A minibinder for a putative pre-16S rRNA nuclease from Bacillota

A glutamine on a short strand stands out in this site on the putative pre-16S rRNA nuclease from Bacillota. It lies between an exposed loop and a helical surface where nonpolar side chains mix with charged ones. The binder is a 68-residue minibinder with two helices. All structures and changes in binding described here are computed, and none has been confirmed by measurement.

Target sequence: MQRVVGLDVGNKTIGVAVSDPLGLTAQGVTVLKRSQLTADVEAVINILERYQTQEVVIGLPLNMNGTKGPQAQVAEDFGAALQEQGIKISFIDERLTSVAAERVLLAGDVRRAKRKQVIDMLAAQLILEVYLQRRQAK

Starting binder sequence: DDERRRAEYERRKRALLRIHRAIKAELVAALLRALRQGEDPDEANEKYQRENRRVNQLGRDLIVEIAQ

Predicted structure:
């Protein structure tokens, strides 16, 4: 078995989480500050090399009615860039998780940047946990 | 008889994972509550990450044990 990396891809940051080697549990790792697509992809690839994996799951923030919005396009564009590098990409519809609701609850009042980093890291972990749970149910 | 043992293993695994997920959900709720109440985000996250690692390790250990 190999680890899986979970990503919460936004315009300014990428939350990162990783599974254990058995693919049973997830833990938040870091939040990357975005700069340019090529550099961001390299930063993620370096993390993948550190954890010896080629498998990534990305949260897909769809609108409530199932249509894609600008945030979903950002996640898909990043996923496509990773796929071009030979990385196995899966998407998890964020409506299947509580991560979307929790982000809304915390976004209502602008807080300190550190709170945002905590939420982005947690989001990546929750996305990965849903992926692992679905894989275990099969 | 092997079918019965496999079915019992799967039942125990599902029950354990359900409990494990419930415990993890409580940790997430506590973290979000702390952030909402204005607690220091770094301290709240450090406590959460420590507890999450502990609960993850316990879950892995129990799954491995029931597989044996």
């Amino acid at each position: 078995m190999q680890r899986v990396v979970g990503l919460d891809v936004g315009n300014k940051t990428i939350g990162v989480a990783v599974s254990d080697p058995l693919g049973l549990t997830a833990q938040g790792v870091t939040v990357l500050k975005r700069s340019q697509l090529t550099a961001d992809v390299e930063a993620v690839i370096n993390i993948l090399e550190r954890y010896q994996t080629q498998e990534v799951v990305i949260g897909l923030p769809l609108n409530m009615n199932g249509t894609k919005g600008p945030q979903a396009q950002v996640a898909e564009d990043f996923g496509a860039a990773l796929q071009e590098q030979g990385i196995k990409i899966s998407f998890i519809d964020e409506r299947l998780t509580s991560v979307a609701a929790e982000r809304v609850l915390l976004a209502g009042d602008v807080r300190r940047a550190k709170r945002k980093q905590v939420i982005d890291m947690l989001a990546a972990q929750l996305i990965l946990e849903v992926y692992l749970q679905r894989r275990q149910a099969k | 008889d092997d079918e019965r043992r496999r079915a019992e293993y799967e039942r125990r695994k599902r029950a354990l994972l359900r409990i494990h997920r419930a415990i993890k959900a409580e940790l997430v709720a506590a973290l979000l509550r702390a952030l909402r109440q204005g607690e220091d985000p770094d301290e709240a996250n450090e406590k959460y990450q420590r507890e999450n690692r502990r609960v993850n390790q316990l879950g892995r250990d129990l799954i491995v044990e029931i597989a044996q």

The glutamine is target Q27, which receives hydrogen bonds from Q49, N52, R53 and N56 on the binder's second helix. On the first helix, binder V28, L31, L32 and L35 cover target V118, I119 and L122. Substitutions always refer to the binder, and each variant is compared with the baseline, the best design up to that point.

L17M/R21H/K24E/N56I is predicted to weaken binding. Binder K24 forms a salt bridge with target E129, whereas glutamate puts a like charge beside it, while hydrogen bonding to target Q125. Isoleucine at 56 still rests against target T25 but cannot make asparagine's hydrogen bonds to Q27 and the A26 backbone, and binder N52 and R53 lose bonds to that strand too. New contacts from M17 to target L24 and from H21 to target E129 apparently do not compensate, though no single substitution can be blamed.

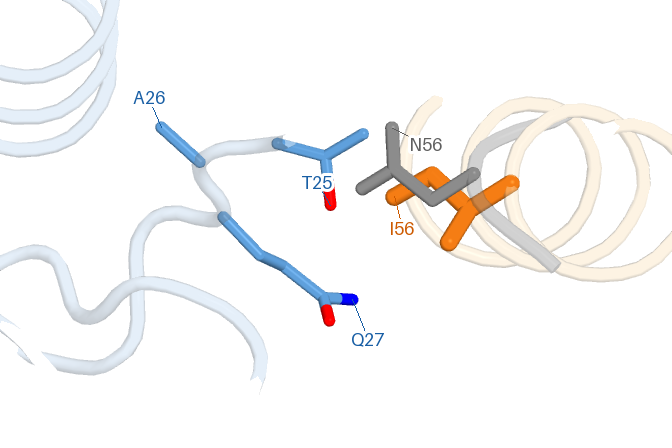
N56I beside target T25, A26 and Q27, with the old side chain in gray, the new one in orange and target residues in blue. Only one of the repeated predictions is pictured each time, with dashes for its possible hydrogen bonds; only those that persist from model to model count as bonds in the text.

With G59A, the modelled hold on the target is tighter. Glycine at this second-helix position makes no steady contact, and alanine only grazes target T25, while binder L17 settles against target Q136. The added contact is small, so alanine's stronger preference for a helix may be part of the reason. G59A joins the baseline.

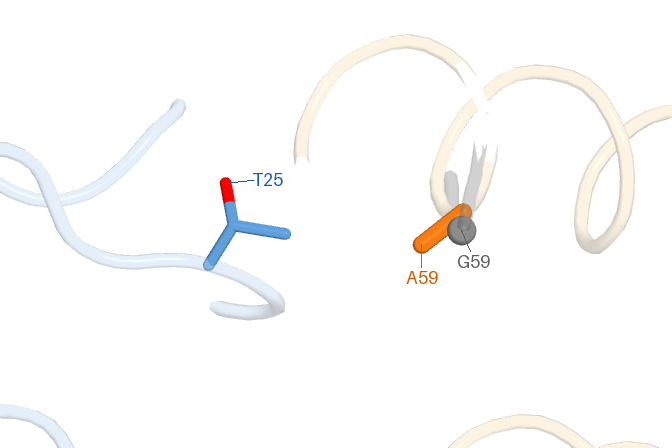
G59A beside target T25.

The Q49F variant is expected to lose much of its affinity. Binder Q49 hydrogen bonds to target Q27, and phenylalanine can only lie against it. Binder N56 also loses its bond to Q27, and binder L32 its contact with target L122. A bulky ring seems both to remove a polar partner and to disturb the wider fit.

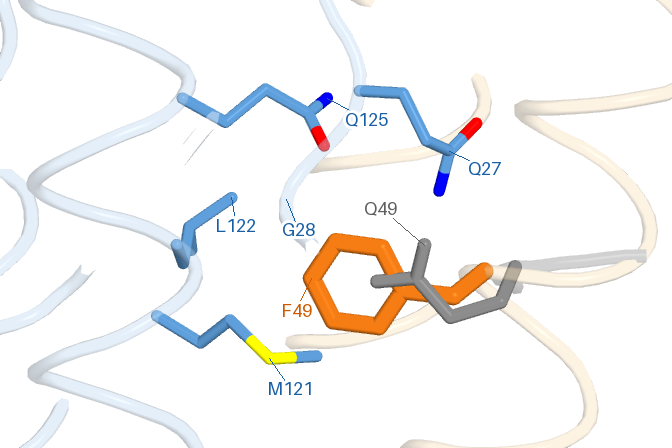
Q49F with target Q27, G28, M121, L122 and Q125.

Once V28Y/L35I/P41W/R60Q is made, the predicted interaction is undermined. The binder shifts: Y28 trades valine's contact with target L122 for E102, L106 and L126, and W41 spreads over target V110, R115, V118 and I119, most of which binder L35 used to cover. I35 only brushes target L106, while Q60 keeps arginine's contacts. Binder L31 and L32 leave target V118 and L122, suggesting that the larger rings displace the original packing.

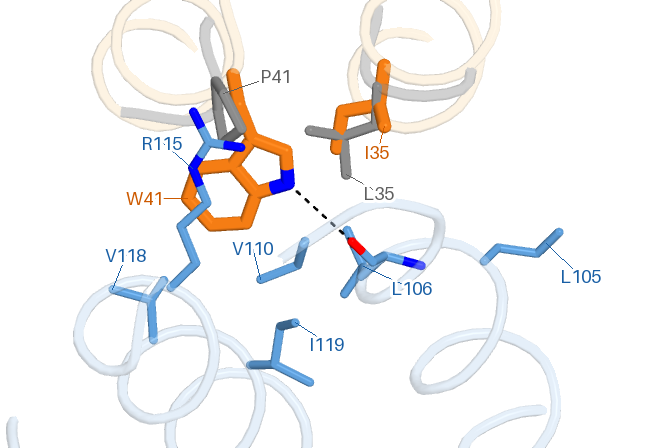
P41W and L35I with target L105, L106, V110, R115, V118 and I119, the old binder laid onto the new pose.

As for N52S, it is predicted to bind about as tightly as the baseline. Asparagine hydrogen bonds to target Q27, Q125 and the A26 backbone, and serine keeps only the bond to Q27. The others appear dispensable, but the baseline stays as it is.

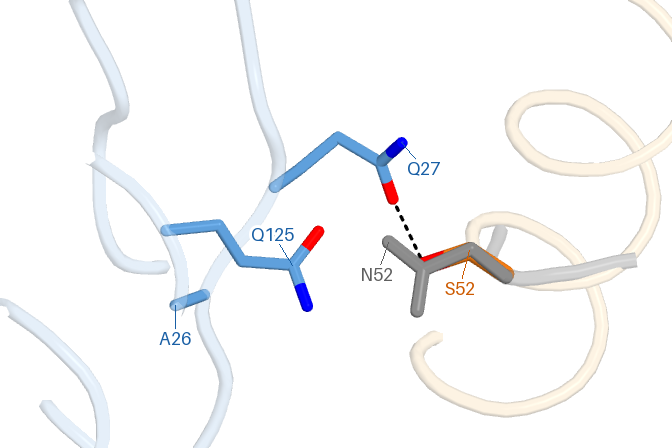
N52S with target A26, Q27 and Q125.

L17N/K24H/N56L/R60Y pushes predicted binding sharply downward. The binder cannot be placed reliably, so its new contacts are unknown. The substitutions remove the lysine that pairs with target E129, the asparagine bonded to A26 and Q27, and the arginine bonded to T25, as well as the leucine against Q136. Losing these together may be too much.

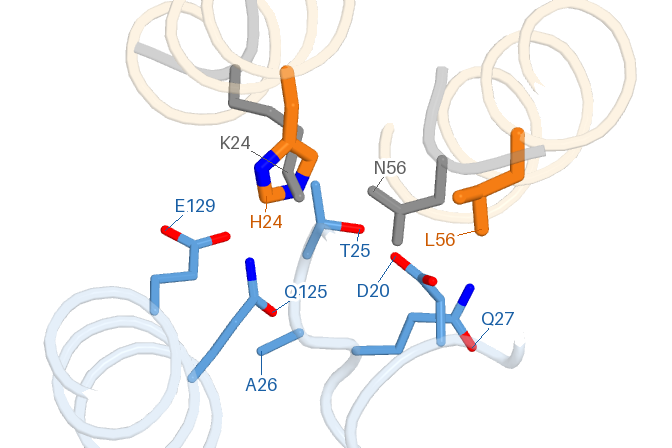
N56L and K24H with target D20, T25, A26, Q27, Q125 and E129.

L17K/K24R/P41M/N52F is predicted to weaken binding greatly, again leaving no trustworthy model of the complex. Arginine at 24 keeps the charge suited to target E129, but methionine replaces a compact proline beside target K114 and R115, and lysine replaces the leucine against target Q136. Phenylalanine at 52 might crowd the target strand where serine fits, although its effect is not isolated.

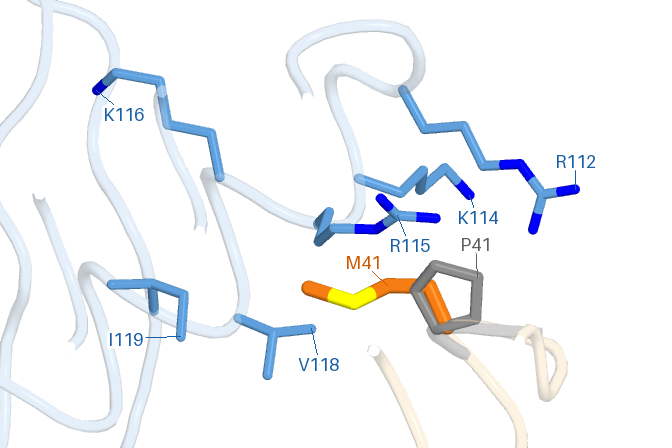
P41M with target R112, K114, R115, K116, V118 and I119, the variant laid onto the earlier pose.

With L35E, the computed hold is far looser, and the binder's placement becomes uncertain. Leucine, near the end of the first helix, lies against target R115, V118 and I119. Glutamate might seem a partner for the arginine, but burying a charge beside valine and isoleucine probably costs more than that pairing could repay.

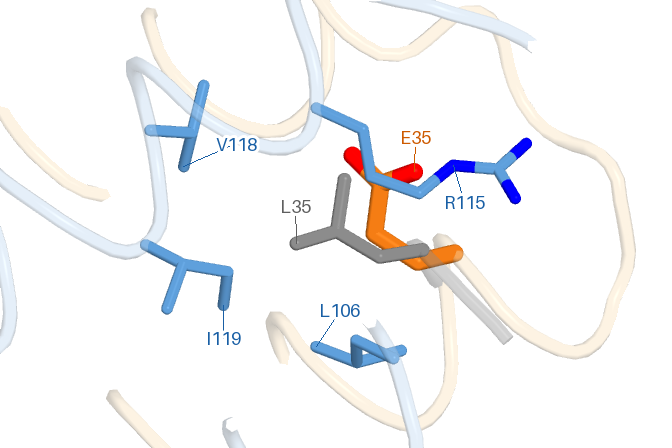
L35E with target L106, R115, V118 and I119, the variant laid onto the earlier pose.

The I63F variant is expected to keep the baseline's affinity. Isoleucine, late in the second helix, touches target L24, and phenylalanine reaches L22 as well. Extra coverage of this loop seems to add little, and the substitution is not kept.

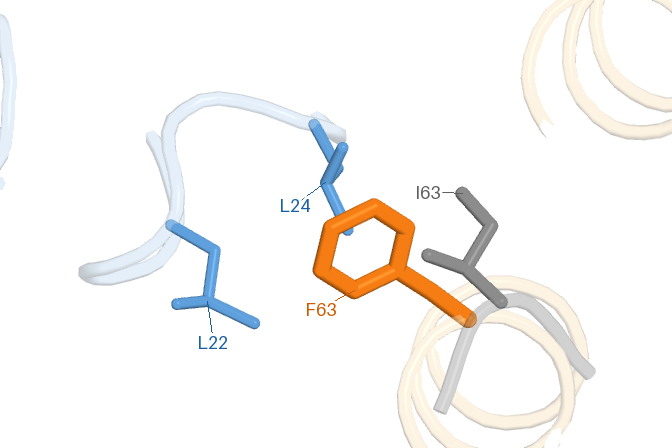
I63F with target L22 and L24.

Once Y9F/N52S/V55A/R60I is made, the predicted interaction is greatly strengthened. Binder positions 9 and 55 have no steady target contact before or after, and S52 again keeps only the bond to target Q27. Isoleucine at 60 gives up arginine's hydrogen bond to target T25 and fits against both T25 and D20. That packing is a plausible contributor, but changes within the binder may matter too, and the contacts cannot apportion the gain. All four substitutions enter the baseline.

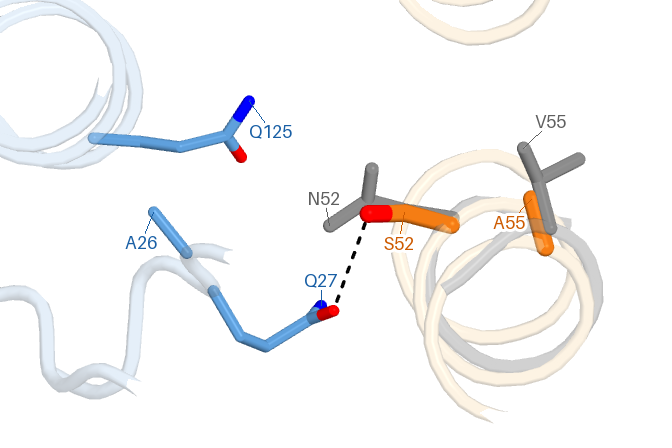
N52S and V55A with target A26, Q27 and Q125.

K13Q/D42Y/Y48I/N56E is modelled as binding much more loosely. Glutamate at 56 abandons the hydrogen bonds to target A26 and Q27 for one to T25, and sits near the like charge of target D20. Y42 loses aspartate's salt bridge to target K114, I48 loses tyrosine's contacts with target L122 and Q125, and position 13 stays marginal. Binder K24 also turns from target E129 to Q27, so the damage is spread across both helices.

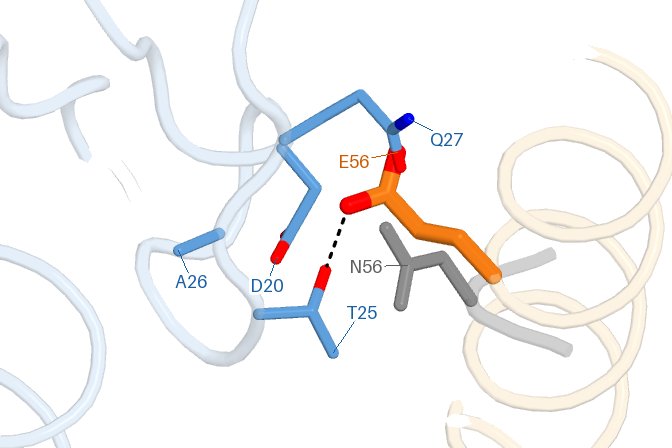
N56E with target D20, T25, A26 and Q27.

R21N pushes predicted binding downward. Both arginine and asparagine lie against target Q133, so the contacts do not explain the loss. Arginine's length, charge or better helix propensity could be responsible.

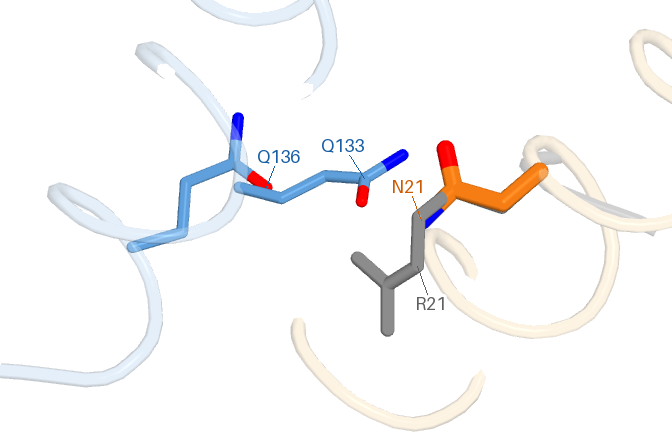
R21N with target Q133 and Q136.

R21E/L35A/E39D/I60V is predicted to weaken binding. Alanine at 35 has a backbone hydrogen bond to target R115 but lacks leucine's packing against R115, V118 and I119, and valine at 60 keeps target D20 while losing T25. E21 adds a hydrogen bond to target Q133, loop position 39 remains peripheral, and binder R36 loses its salt bridge to target E102. Reduced packing is a reasonable, unproven explanation.

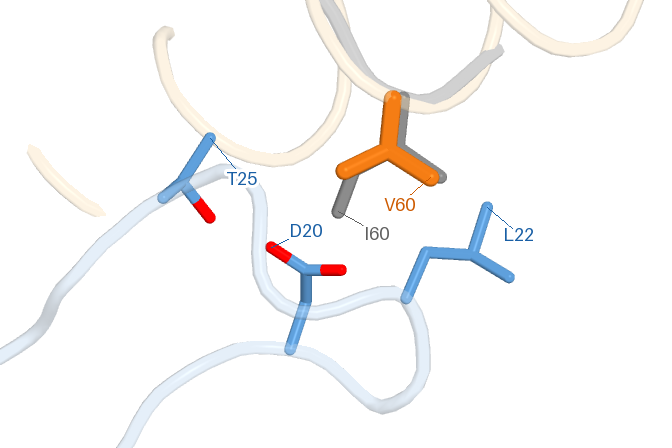
I60V with target D20, L22 and T25.

With L35G, the predicted hold is far looser. Glycine only skims target D109 and R115, leaving V118 and I119 without the leucine. Binder R36 loses target E102, the binder's G38 backbone loses target R111, and even distant binder I60 leaves target T25. Together with L35E, this suggests that the leucine's nonpolar bulk helps seat the whole binder.

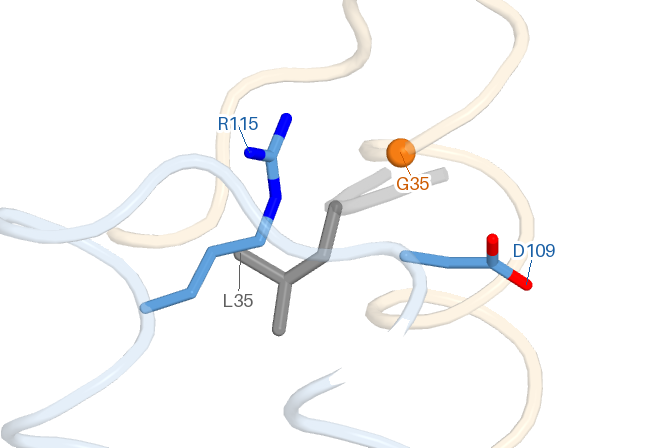
L35G with target D109 and R115, the old binder laid onto the new pose.

The P41S/Y48H/L58T/I63V variant is expected to gain affinity. Serine at 41 keeps proline's contact with target K114 but not R111 or R115, and histidine at 48 only grazes target L122 and Q125, which tyrosine engaged fully. V63 still touches target L24, and position 58 has no steady contact. Since the contacts mostly shrink, they do not explain the gain. All four substitutions are carried forward.

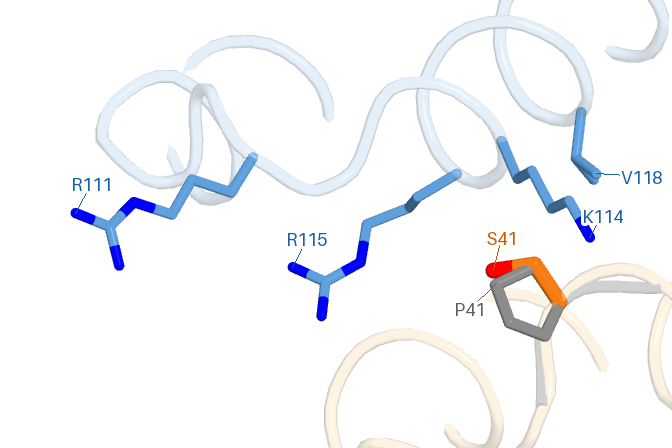
P41S with target R111, K114, R115 and V118.

Once L32A/G38W/S41Y/D42E is made, the predicted interaction is severely undermined, and no dependable binding position emerges. Alanine removes the leucine that lies against target E102 and L122, while large rings replace small residues near target R112 and K114. E42 keeps the charge suited to K114. Lost packing, crowding or a strained binder loop could each contribute.

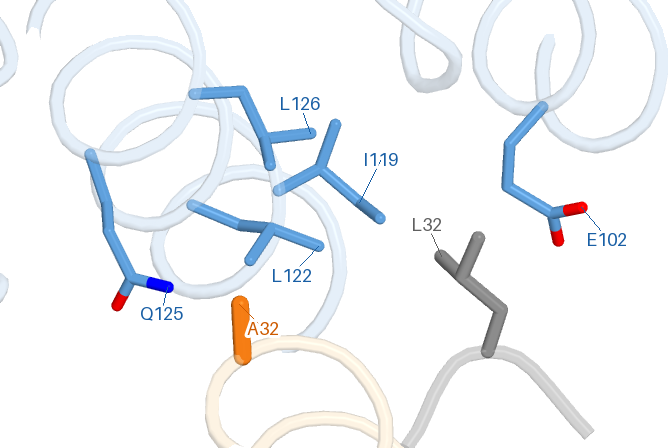
L32A with target E102, I119, L122, Q125 and L126, the variant laid onto the earlier pose.

As for D42S, it is predicted to bind much like the baseline. Aspartate forms a salt bridge with target K114, whereas serine hardly reaches it. This pair at the edge of the interface apparently contributes little, and the baseline retains D42.

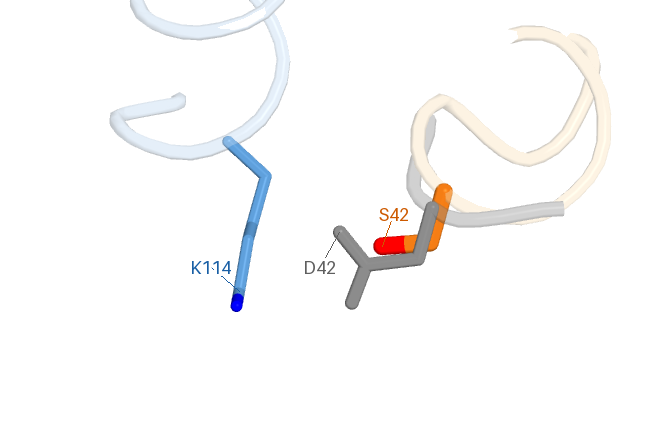
D42S beside target K114.

The best design overall is Y9F/P41S/Y48H/N52S/V55A/L58T/G59A/R60I/I63V. It is predicted to bind far better than the starting binder, with a confidently modelled interface.

Final binder sequence: DDERRRAEFERRKRALLRIHRAIKAELVAALLRALRQGEDSDEANEKHQRESRRANQTAIDLVVEIAQ

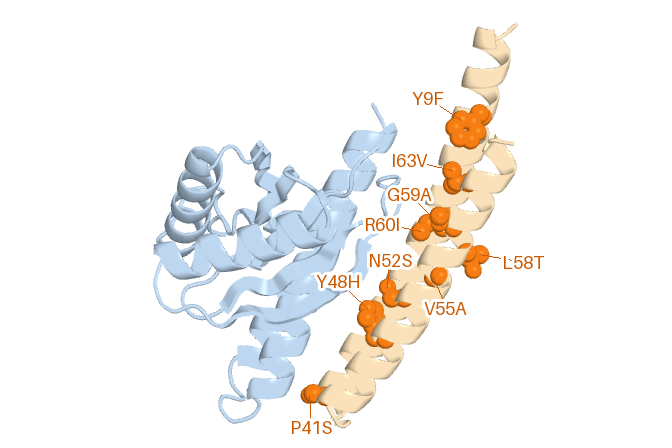
The final complex, with the target in pale blue, the binder in pale orange and side chains that differ from the start as orange spheres.

The predictions favor a binder that covers target V118, I119, L122 and L126 with aliphatic side chains at 28, 31, 32 and 35. The evidence is clearest for leucine at 35, where glycine and glutamate each do badly alone. At target Q27, they favor hydrogen-bonding partners: glutamine at 49, serine or asparagine at 52, and probably asparagine at 56, which is only ever replaced alongside other residues. Arginine at 21 near target Q133 and alanine at 59 near target T25 have direct support. Lysine at 24 for target E129 and isoleucine at 60 for target D20 and T25 are supported only by combined variants.

The models are tolerant of an aromatic residue at binder position 63 and of losing the salt bridge at 42. They argue against a ring at 49 and, less directly, against bulky residues at 41 and acidic residues facing target E129 or D20.